The target is an HPt domain-containing protein from the TACK group of archaea: MTESDEVARMFEEIWPKLEEDLNAIKEEMVLRGYKVLTLRPLRVTLHQLKGRLGFLVVLGNEKAKELLNVLKKGLHYTADMEFGLHKQLAVFVITLKFAAARQAVLYPVYYHTNLEWFIKDQGKQGLFTFFTTQGGNIIGEIYIGNYKTYLYSQYAKV

The starting design is a 65-residue minibinder: MEFKFKTPYFTITIRIKKHKDGDIIIWIRPEPHEHEDEKKKKFSDDDLLSFFFKFLYAVIKIFLN

Predicted starting complex, target first:
Amino acid sequence: MTESDEVARMFEEIWPKLEEDLNAIKEEMVLRGYKVLTLRPLRVTLHQLKGRLGFLVVLGNEKAKELLNVLKKGLHYTADMEFGLHKQLAVFVITLKFAAARQAVLYPVYYHTNLEWFIKDQGKQGLFTFFTTQGGNIIGEIYIGNYKTYLYSQYAKV
Amino acid sequence: MEFKFKTPYFTITIRIKKHKDGDIIIWIRPEPHEHEDEKKKKFSDDDLLSFFFKFLYAVIKIFLN
């Protein structure tokens, strides 16, 4: 069993408890007038691309379609993050806020804590999320810089 | 249990959530200060992320070592 398989199992095991916190964030965004798309990843792996740190997030086909509909609008967004720690499982809970459409996208990414030195070292330029389908098609690339507004004009180039 | 921790750039909230089965999840949420000098703070965006990731590294070392 690889370390990647280990953290995926830990994530699935504690999902009901993570979902409590995701639901709390969702309720907060709904009170602010947002529609919330909540994504439960099928799998998450950590990648580094040219000095930039990113998470490859595999989505089921239905959620991938819903996400693509949000992303293809090409709107400005901001991103919030919260960190969760359980044993050797580290989690970032990401909230993407597309204010013009009152649309939020809420999702967790995760990794093994033995990679935290790498995140400290390589994450200073921000985090990326690469959303993919189960078939391997990249449907979105999201740069996460805390509290800055970004225009989503990039589409996955892979 | 909840702790708030003010830094020059963030208020960091640490929540220690203990579940009935004994599982513990530590949640850390950074919130930027609204009334800071906007131009100076915006100028330091990379510094904000670097600080937060250094903080997370320290937390992990304390709780896992």
């Amino acid at each position: 069993m690889t370390e990647s398989d280990e953290v995926a199992r830990m994530f699935e095991e504690i999902w009901p408890k993570l979902e409590e916190d995701l639901n709390a964030i969702k309720e907060e965004m709904v009170l602010r007038g947002y529609k919330v798309l909540t994504l439960r990843p099928l799998r998450v792996t950590l990648h580094q691309l040219k000095g930039r740190l990113g998470f490859l997030v595999v989505l089921g086909n239905e959620k991938a379609k819903e996400l693509l509909n949000v992303l293809k609008k090409g709107l400005h967004y901001t991103a919030d993050m919260e960190f969760g720690l359980h044993k050797q499982l580290a989690v970032f809970v990401i909230t993407l806020k597309f204010a013009a459409a009152r649309q939020a996208v809420l999702y967790p990414v995760y990794y093994h804590t033995n990679l935290e030195w790498f995140i400290k070292d390589q994450g200073k330029q921000g985090l990326f999320t690469f959303f993919t389908t189960q078939g391997g098609n990249i449907i979105g690339e999201i740069y996460i810089g805390n509290y800055k507004t970004y225009l989503y004009s990039q589409y996955a180039k892979v | 249990m909840e702790f708030k921790f003010k830094t020059p750039y963030f208020t960091i909230t640490i929540r220690i959530k203990k579940h009935k089965d004994g599982d513990i999840i530590i949640w850390i949420r950074p919130e930027p200060h609204e009334h800071e000098d906007e131009k100076k703070k915006k100028f330091s965006d990379d510094d904000l992320l670097s600080f937060f990731f250094k903080f997370l590294y320290a937390v992990i070392k304390i709780f896992l070592n």

The site spans an exposed strand of the target and neighboring helices. The binder's third strand pairs with that strand, Ile26 and Ile28 making backbone hydrogen bonds to target Leu85 and Phe83. The binder's helix lies alongside, against target Phe83, Phe92 and the stretch from Thr113 to Leu127. Target Lys17, Glu20 and Asp21 form a charged flank.

Structures and outcomes alike are computed rather than measured, so the effects on binding, however reasonable, remain predictions. Each variant is built on the incumbent, the best design so far, and every substitution is in the binder.

## Variant 1

Ile28→Gly, Arg29→Lys and His35→Asn together rank far lower than the starting design. No reliable complex emerges. Ile28 had packed against target Phe83, and Arg29 had formed salt bridges with target Glu28 and Glu82, while His35 had no steady contact. Glycine removes a hydrophobic side chain and makes a strand more flexible, which may loosen the pairing.

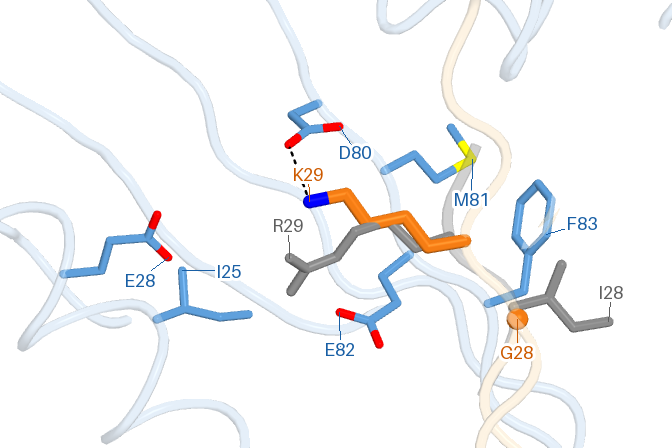
Arg29→Lys and Ile28→Gly near target Glu28, Glu82 and Phe83, with old side chains gray, new ones orange and target residues blue. Throughout, dashed lines are the polar contacts of just the one model drawn; the text goes by what most predictions agree on, which may be fewer bonds.

## Variant 2

His19→Tyr, Ile28→Gly and Arg29→Lys come out behind in the prediction. The binder shifts, and Gly28 keeps the backbone hydrogen bond to target Phe83 but loses the packing. Lys29 moves its salt bridge to target Asp80, and Tyr19 adds a hydrogen bond to target Asp21. Backbone pairing apparently does not make up for the missing side chain.

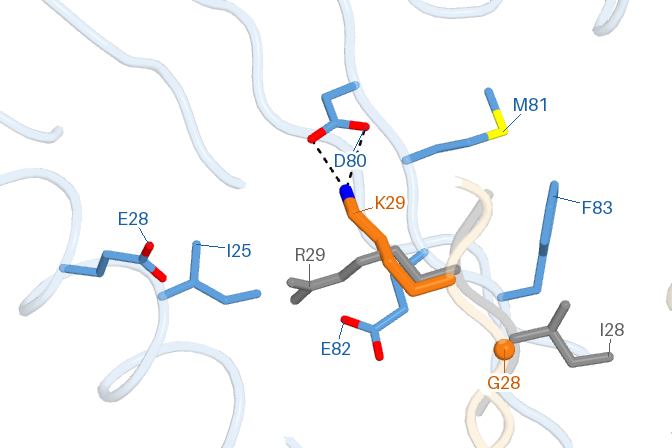
Arg29→Lys and Ile28→Gly beside target Asp80, Glu82 and Phe83.

## Variant 3

With His19→Tyr and Ile60→Lys, the design ranks lower. Tyr19 rests against target Lys17, as histidine did. Ile60 had nestled among target Phe83, Leu85, Thr113 and Glu116; lysine retains Leu85 and forms a salt bridge with Glu116. That ion pair seems a poor exchange for branched, hydrophobic packing.

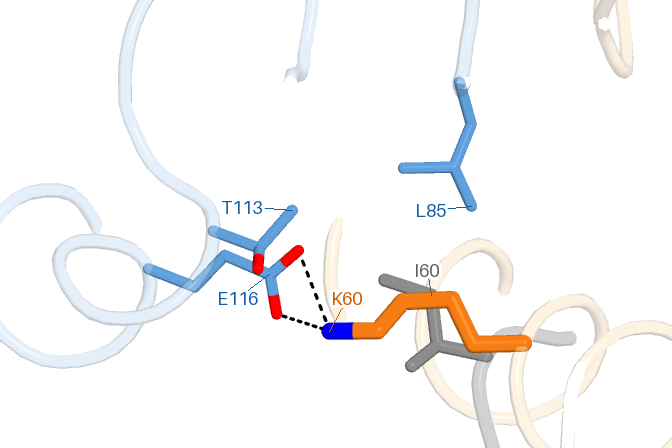
Ile60→Lys near target Leu85, Thr113 and Glu116, with the old binder laid onto the new pose.

## Variant 4

The combination of His19→Tyr, Leu56→Ile and Tyr57→Glu ranks higher and becomes the incumbent. Tyr19 still lies against target Lys17. Ile56 keeps leucine's contacts with target Phe83 and Phe92 and also reaches Glu116. Glu57 gives up tyrosine's contact with target Trp117 but forms a salt bridge with Lys120, while binder Phe52 gains packing on target Phe83 and Phe92. Charge pairing beside a fuller hydrophobic cluster could explain the gain, though no substitution is tested alone.

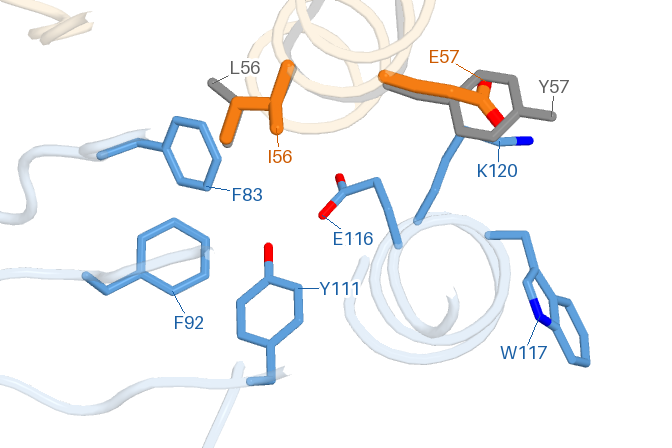
Leu56→Ile and Tyr57→Glu among target Phe83, Phe92, Glu116, Trp117 and Lys120.

## Variant 5

Ser50→Glu with Ile56→Ser is computed to be unfavorable. Position 50 has no steady contact in either form. Ser56 still touches target Phe83 and hydrogen-bonds to Glu116, but no longer reaches Phe92. A small hydroxyl-bearing side chain is probably a poor partner for these aromatic rings.

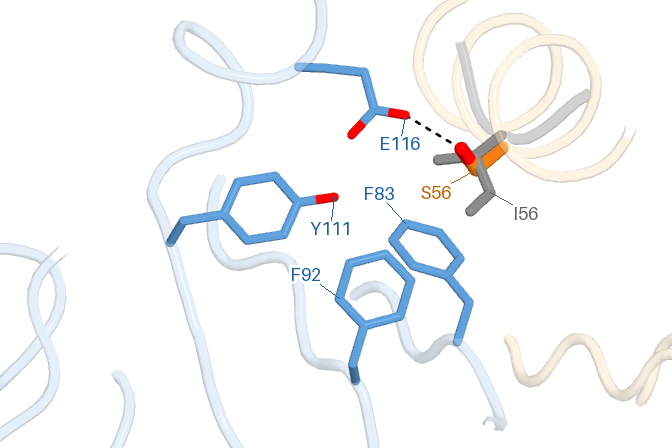
Ile56→Ser near target Phe83, Phe92 and Glu116.

## Variant 6

Phe55→Val and Ile56→Val leave the ranking about level, and the incumbent stays. Neither residue at 55 steadily touches the target. Val56 retains target Phe83 but loses Phe92 and Glu116. Since serine also loses Phe92, the comparison suggests that nonpolar character matters more here than reach.

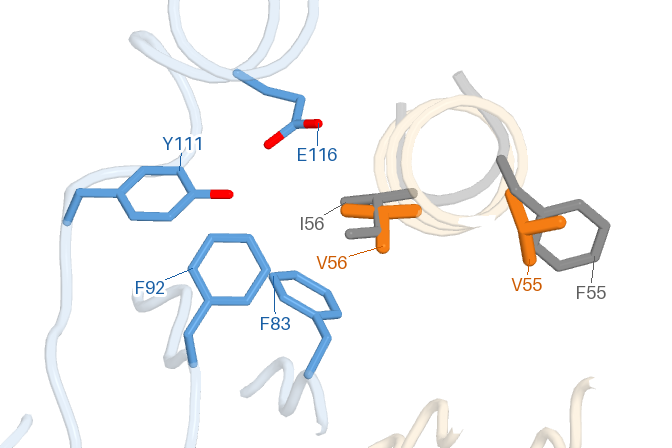
Ile56→Val and Phe55→Val, with target Phe83, Phe92 and Glu116.

## Variant 7

Ile28→Arg, Leu49→Tyr and Phe53→Gln fall far behind in the prediction. The model cannot place the binder with confidence. Ile28 had packed on target Phe83, Leu49 on Gly145, and Phe53 among Phe92, Ile119, Lys120, Gly123 and Leu127. Putting charged or polar groups into both the strand and helix contacts may be too disruptive.

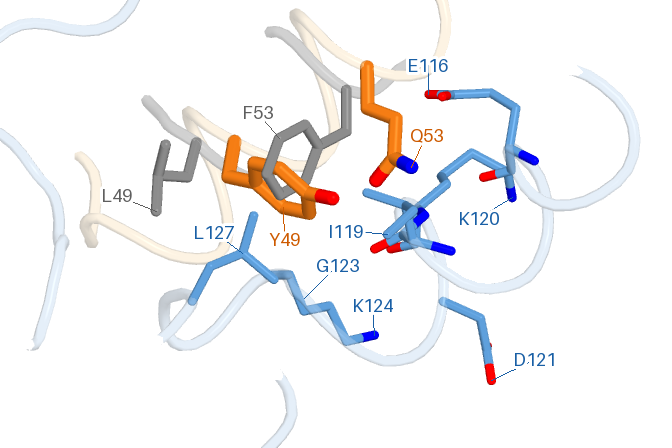
Phe53→Gln and Leu49→Tyr near target Ile119, Lys120, Gly123 and Leu127, with the variant laid onto the earlier pose.

## Variant 8

The variant carrying Ile25→Ala, Ile28→Lys and Leu49→Ile ranks much lower. Its binding position is uncertain. Binder Ile25 had covered target Gly84 and His86, and Leu49 had met Gly145. Trimming one strand residue while placing a charge beside target Phe83 plausibly undermines the strand interface.

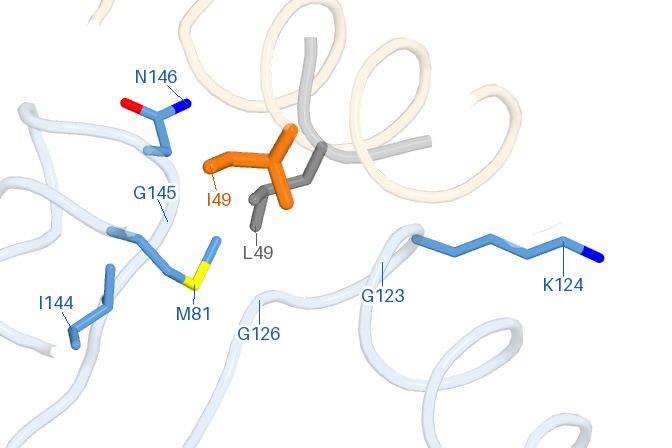
Leu49→Ile near target Gly123, Gly145 and Asn146.

## Variant 9

Asp46→Asn, Leu48→Phe and Leu64→Gln make no clear difference in the prediction, and none is kept. Position 46 only grazes the target either way, and Phe48 loses leucine's contact with target Tyr147. Leu64 had packed on target Lys87 and Thr113; glutamine hydrogen-bonds to the Lys87 backbone and to Thr113. This end of the helix appears to accept polar partners.

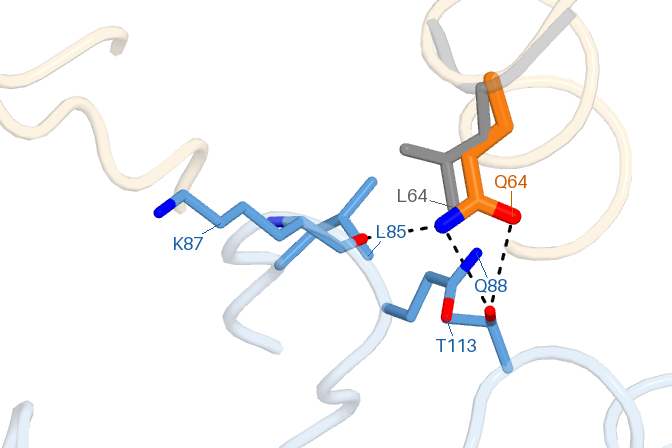
Leu64→Gln beside target Lys87, Gln88 and Thr113.

## Variant 10

Trp27→Lys with Phe53→Asn is computed to be strongly unfavorable. No dependable pose remains. Trp27 had spread across target Leu18, Asp21, Glu82, Phe83, Gly84 and Val93, a surface a slender lysine is unlikely to cover despite the nearby acids. Phe53's aromatic packing disappears too, so the loss cannot be assigned to either alone.

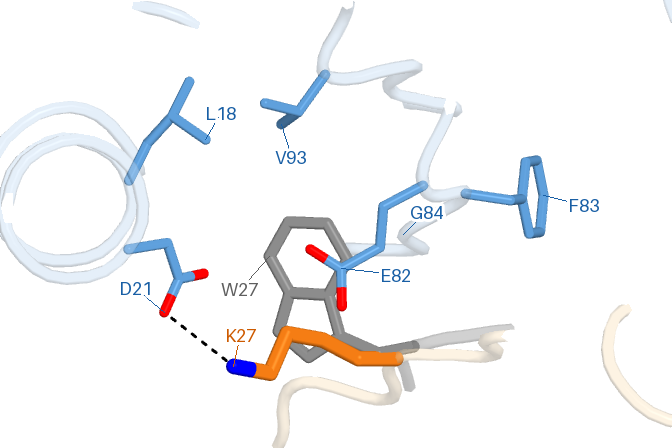
Trp27→Lys among target Leu18, Asp21, Glu82, Gly84 and Val93.

## Variant 11

Ile26→Leu, Ile28→His and Asp45→Ala come out far behind in the prediction. Again the complex is poorly defined. Both isoleucines had paired with the target's strand, and Asp45 had formed a salt bridge with target Lys148. Leucine and histidine lack the β-branching that favors a strand, which may contribute.

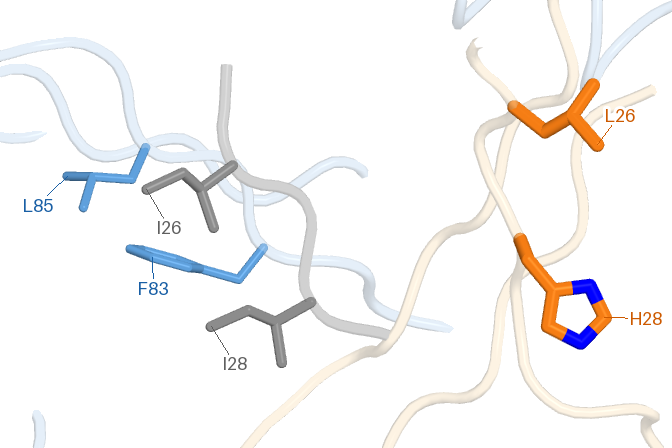
Ile26→Leu and Ile28→His beside target Phe83 and Leu85, with the variant laid onto the earlier pose.

## Variant 12

Together, Ile28→Gly, Pro30→Val and Ile60→Lys rank far lower. In a shifted pose, Gly28 retains only its backbone bond to target Phe83, Val30 brushes Met81 much as proline did, and Lys60 finds no steady partner. Binder Phe52 and Ile56 also leave target Phe92. Removing both isoleucines around target Phe83 seems to unsettle the wider cluster.

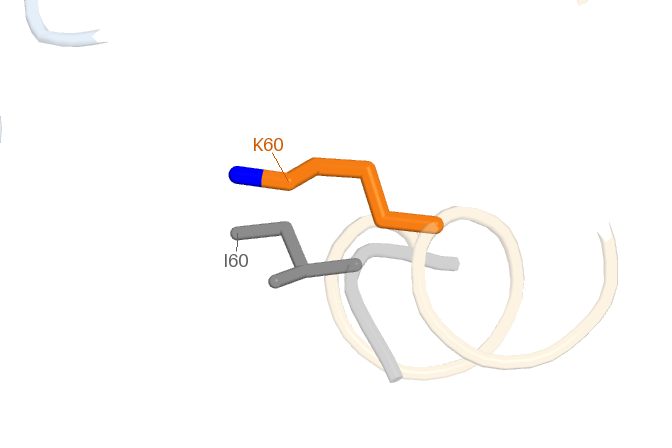
Ile60→Lys, with the old binder laid onto the new pose and no target residue close enough to draw.

## Variant 13

Ile56→Val paired with Ile60→Lys ranks lower. The pose moves, Val56 touches only target Phe83, and Lys60 again trades much of isoleucine's packing for a salt bridge with target Glu116. Binder Glu57 loses its packing against target Lys120. Because Val56 is tolerated in variant 6, lysine is the likelier cause.

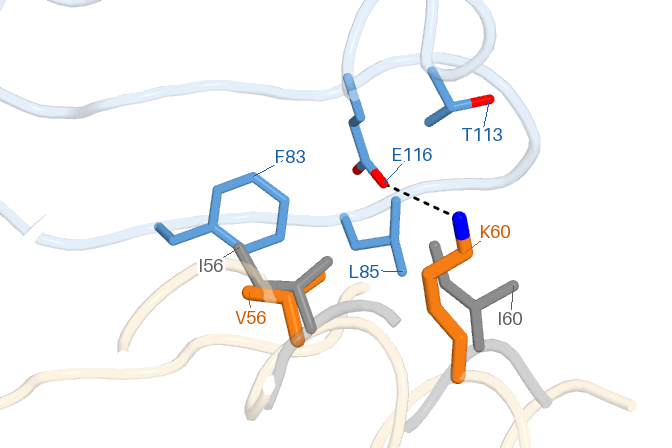
Ile60→Lys and Ile56→Val near target Phe83, Leu85 and Glu116, with the old binder laid onto the new pose.

## Variant 14

For Asp21→Thr and Ile56→Val, the computed effect is strongly unfavorable. Val56 makes the same reduced contact as in variant 6, which points toward the other substitution. Binder Asp21, in a loop, had formed a salt bridge with target Lys17; threonine touches that lysine but cannot balance its charge. The contacts alone do not explain so large a drop.

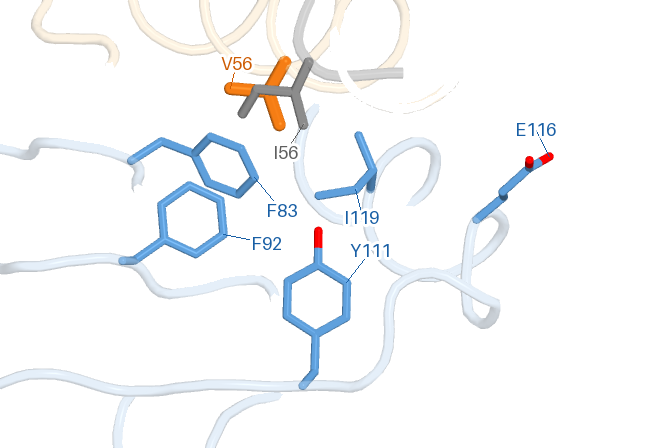
Ile56→Val near target Phe83, Phe92 and Glu116.

## Variant 15

Leu49→Met and Phe53→Arg put the design far behind in the prediction. The binder changes position. Arg53 abandons the hollow around target Phe92, Ile119 and Leu127 for Tyr155, while Met49 moves from target Gly145 and Asn146 to Leu151 and Gln154. The largely nonpolar hollow probably cannot accommodate arginine's charge.

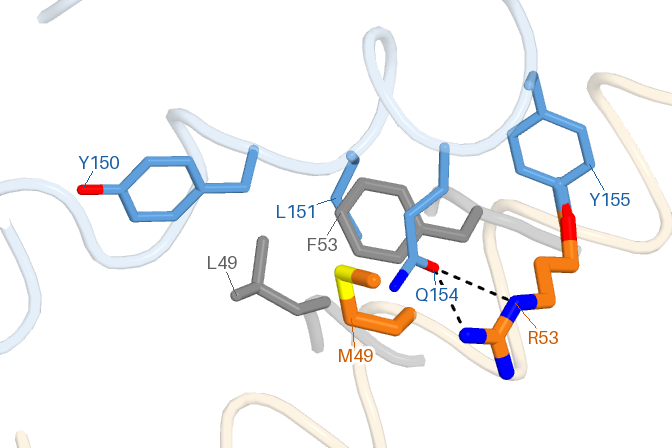
Phe53→Arg and Leu49→Met near target Leu151, Gln154 and Tyr155, with the old binder laid onto the new pose.

## Variant 16

A design with Asp46→Ala, Leu48→Glu and Phe53→Gln ranks lower. Neither Ala46 nor Glu48 holds a steady contact, and Gln53 keeps only target Lys120 from phenylalanine's surroundings. Position 48 also loses target Tyr147 in variant 9 without evident cost, so the missing aromatic ring is the more likely explanation.

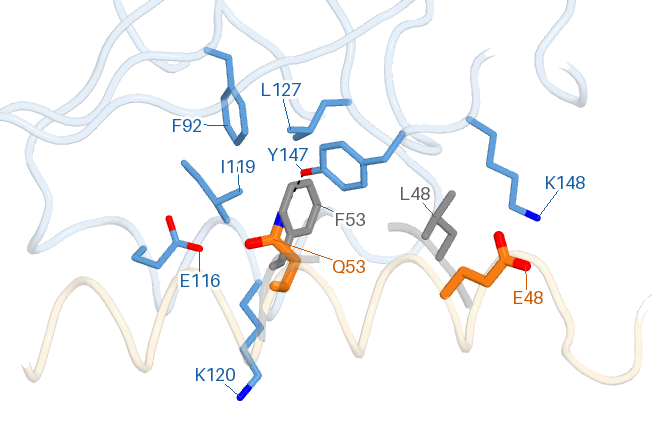
Phe53→Gln and Leu48→Glu, with target Phe92, Ile119, Lys120 and Tyr147.

## Variant 17

Asp45→Ala and Leu49→Asn come out ahead in the prediction, giving a new incumbent. Ala45 exchanges aspartate's salt bridge to target Lys148 and contacts with Asn146 for packing on Tyr147 and Leu151. Asn49 only skims the region around target Gly145, where leucine had packed. Binder Glu38 gains a hydrogen bond to target Tyr152, and Lys41 meets Leu151. A small nonpolar residue may let the helix settle against this patch. Ala45 also appears in variant 11, suggesting that the trouble there lies in the strand.

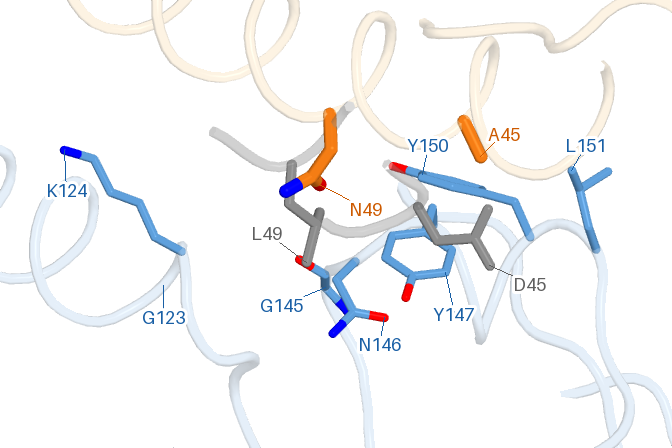
Leu49→Asn and Asp45→Ala near target Gly145, Asn146, Tyr147 and Leu151.

## Variant 18

Ile25→Val, Lys42→Arg and Glu57→Tyr rank far lower, and the incumbent stands. Val25 contacts target His86 instead of Gly84, and binder Ile24 loses its backbone hydrogen bond to His86. Arg42 leaves target Tyr147 and merely grazes Tyr152. Tyr57 regains target Trp117 but forfeits the Lys120 salt bridge. That fits a preference for glutamate, though all three substitutions may contribute.

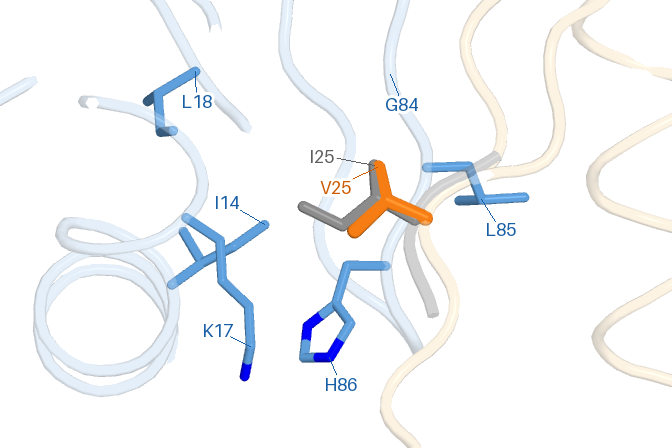
Ile25→Val near target Lys17, Gly84 and His86.

## What the target favors

The best design is variant 17: MEFKFKTPYFTITIRIKKYKDGDIIIWIRPEPHEHEDEKKKKFSADDLNSFFFKFIEAVIKIFLN

It carries His19→Tyr, Asp45→Ala, Leu49→Asn, Leu56→Ile and Tyr57→Glu, ranks far higher than the starting design, and has a confidently predicted interface.

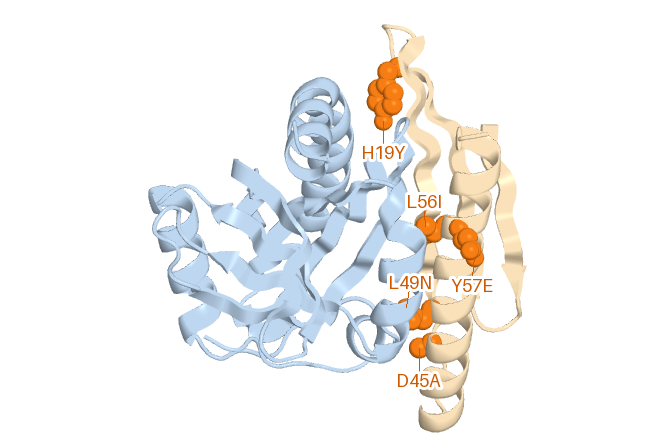
The final complex, with the target pale blue, the binder pale orange and side chains that differ from the start as orange spheres.

The predictions favor a paired strand and a helix that together enclose target Phe83. On the binder's strand, they favor β-branched hydrophobic residues at 25, 26 and 28, and a broad aromatic ring at 27. On the helix, Phe52 and Phe53 meet target Phe92, position 56 suits isoleucine or valine, and Ile60 covers target Phe83 and Leu85.

Around this core, the favored binder residues are acids at 21 and 57, facing target Lys17 and Lys120, and Arg29 opposite target Glu82. Alanine at 45, accompanied by asparagine at 49, suits the patch around target Tyr147 and Leu151. Binder positions 46, 48, 55 and 64 appear more permissive.

The substitutions to avoid are glycine at binder position 28 and polar or charged residues at 27, 28, 53, 56 and 60, even where they offer a new hydrogen bond or salt bridge. Because every variant combines substitutions, these preferences are inferences, best supported at 28, 53 and 60, where the pattern recurs.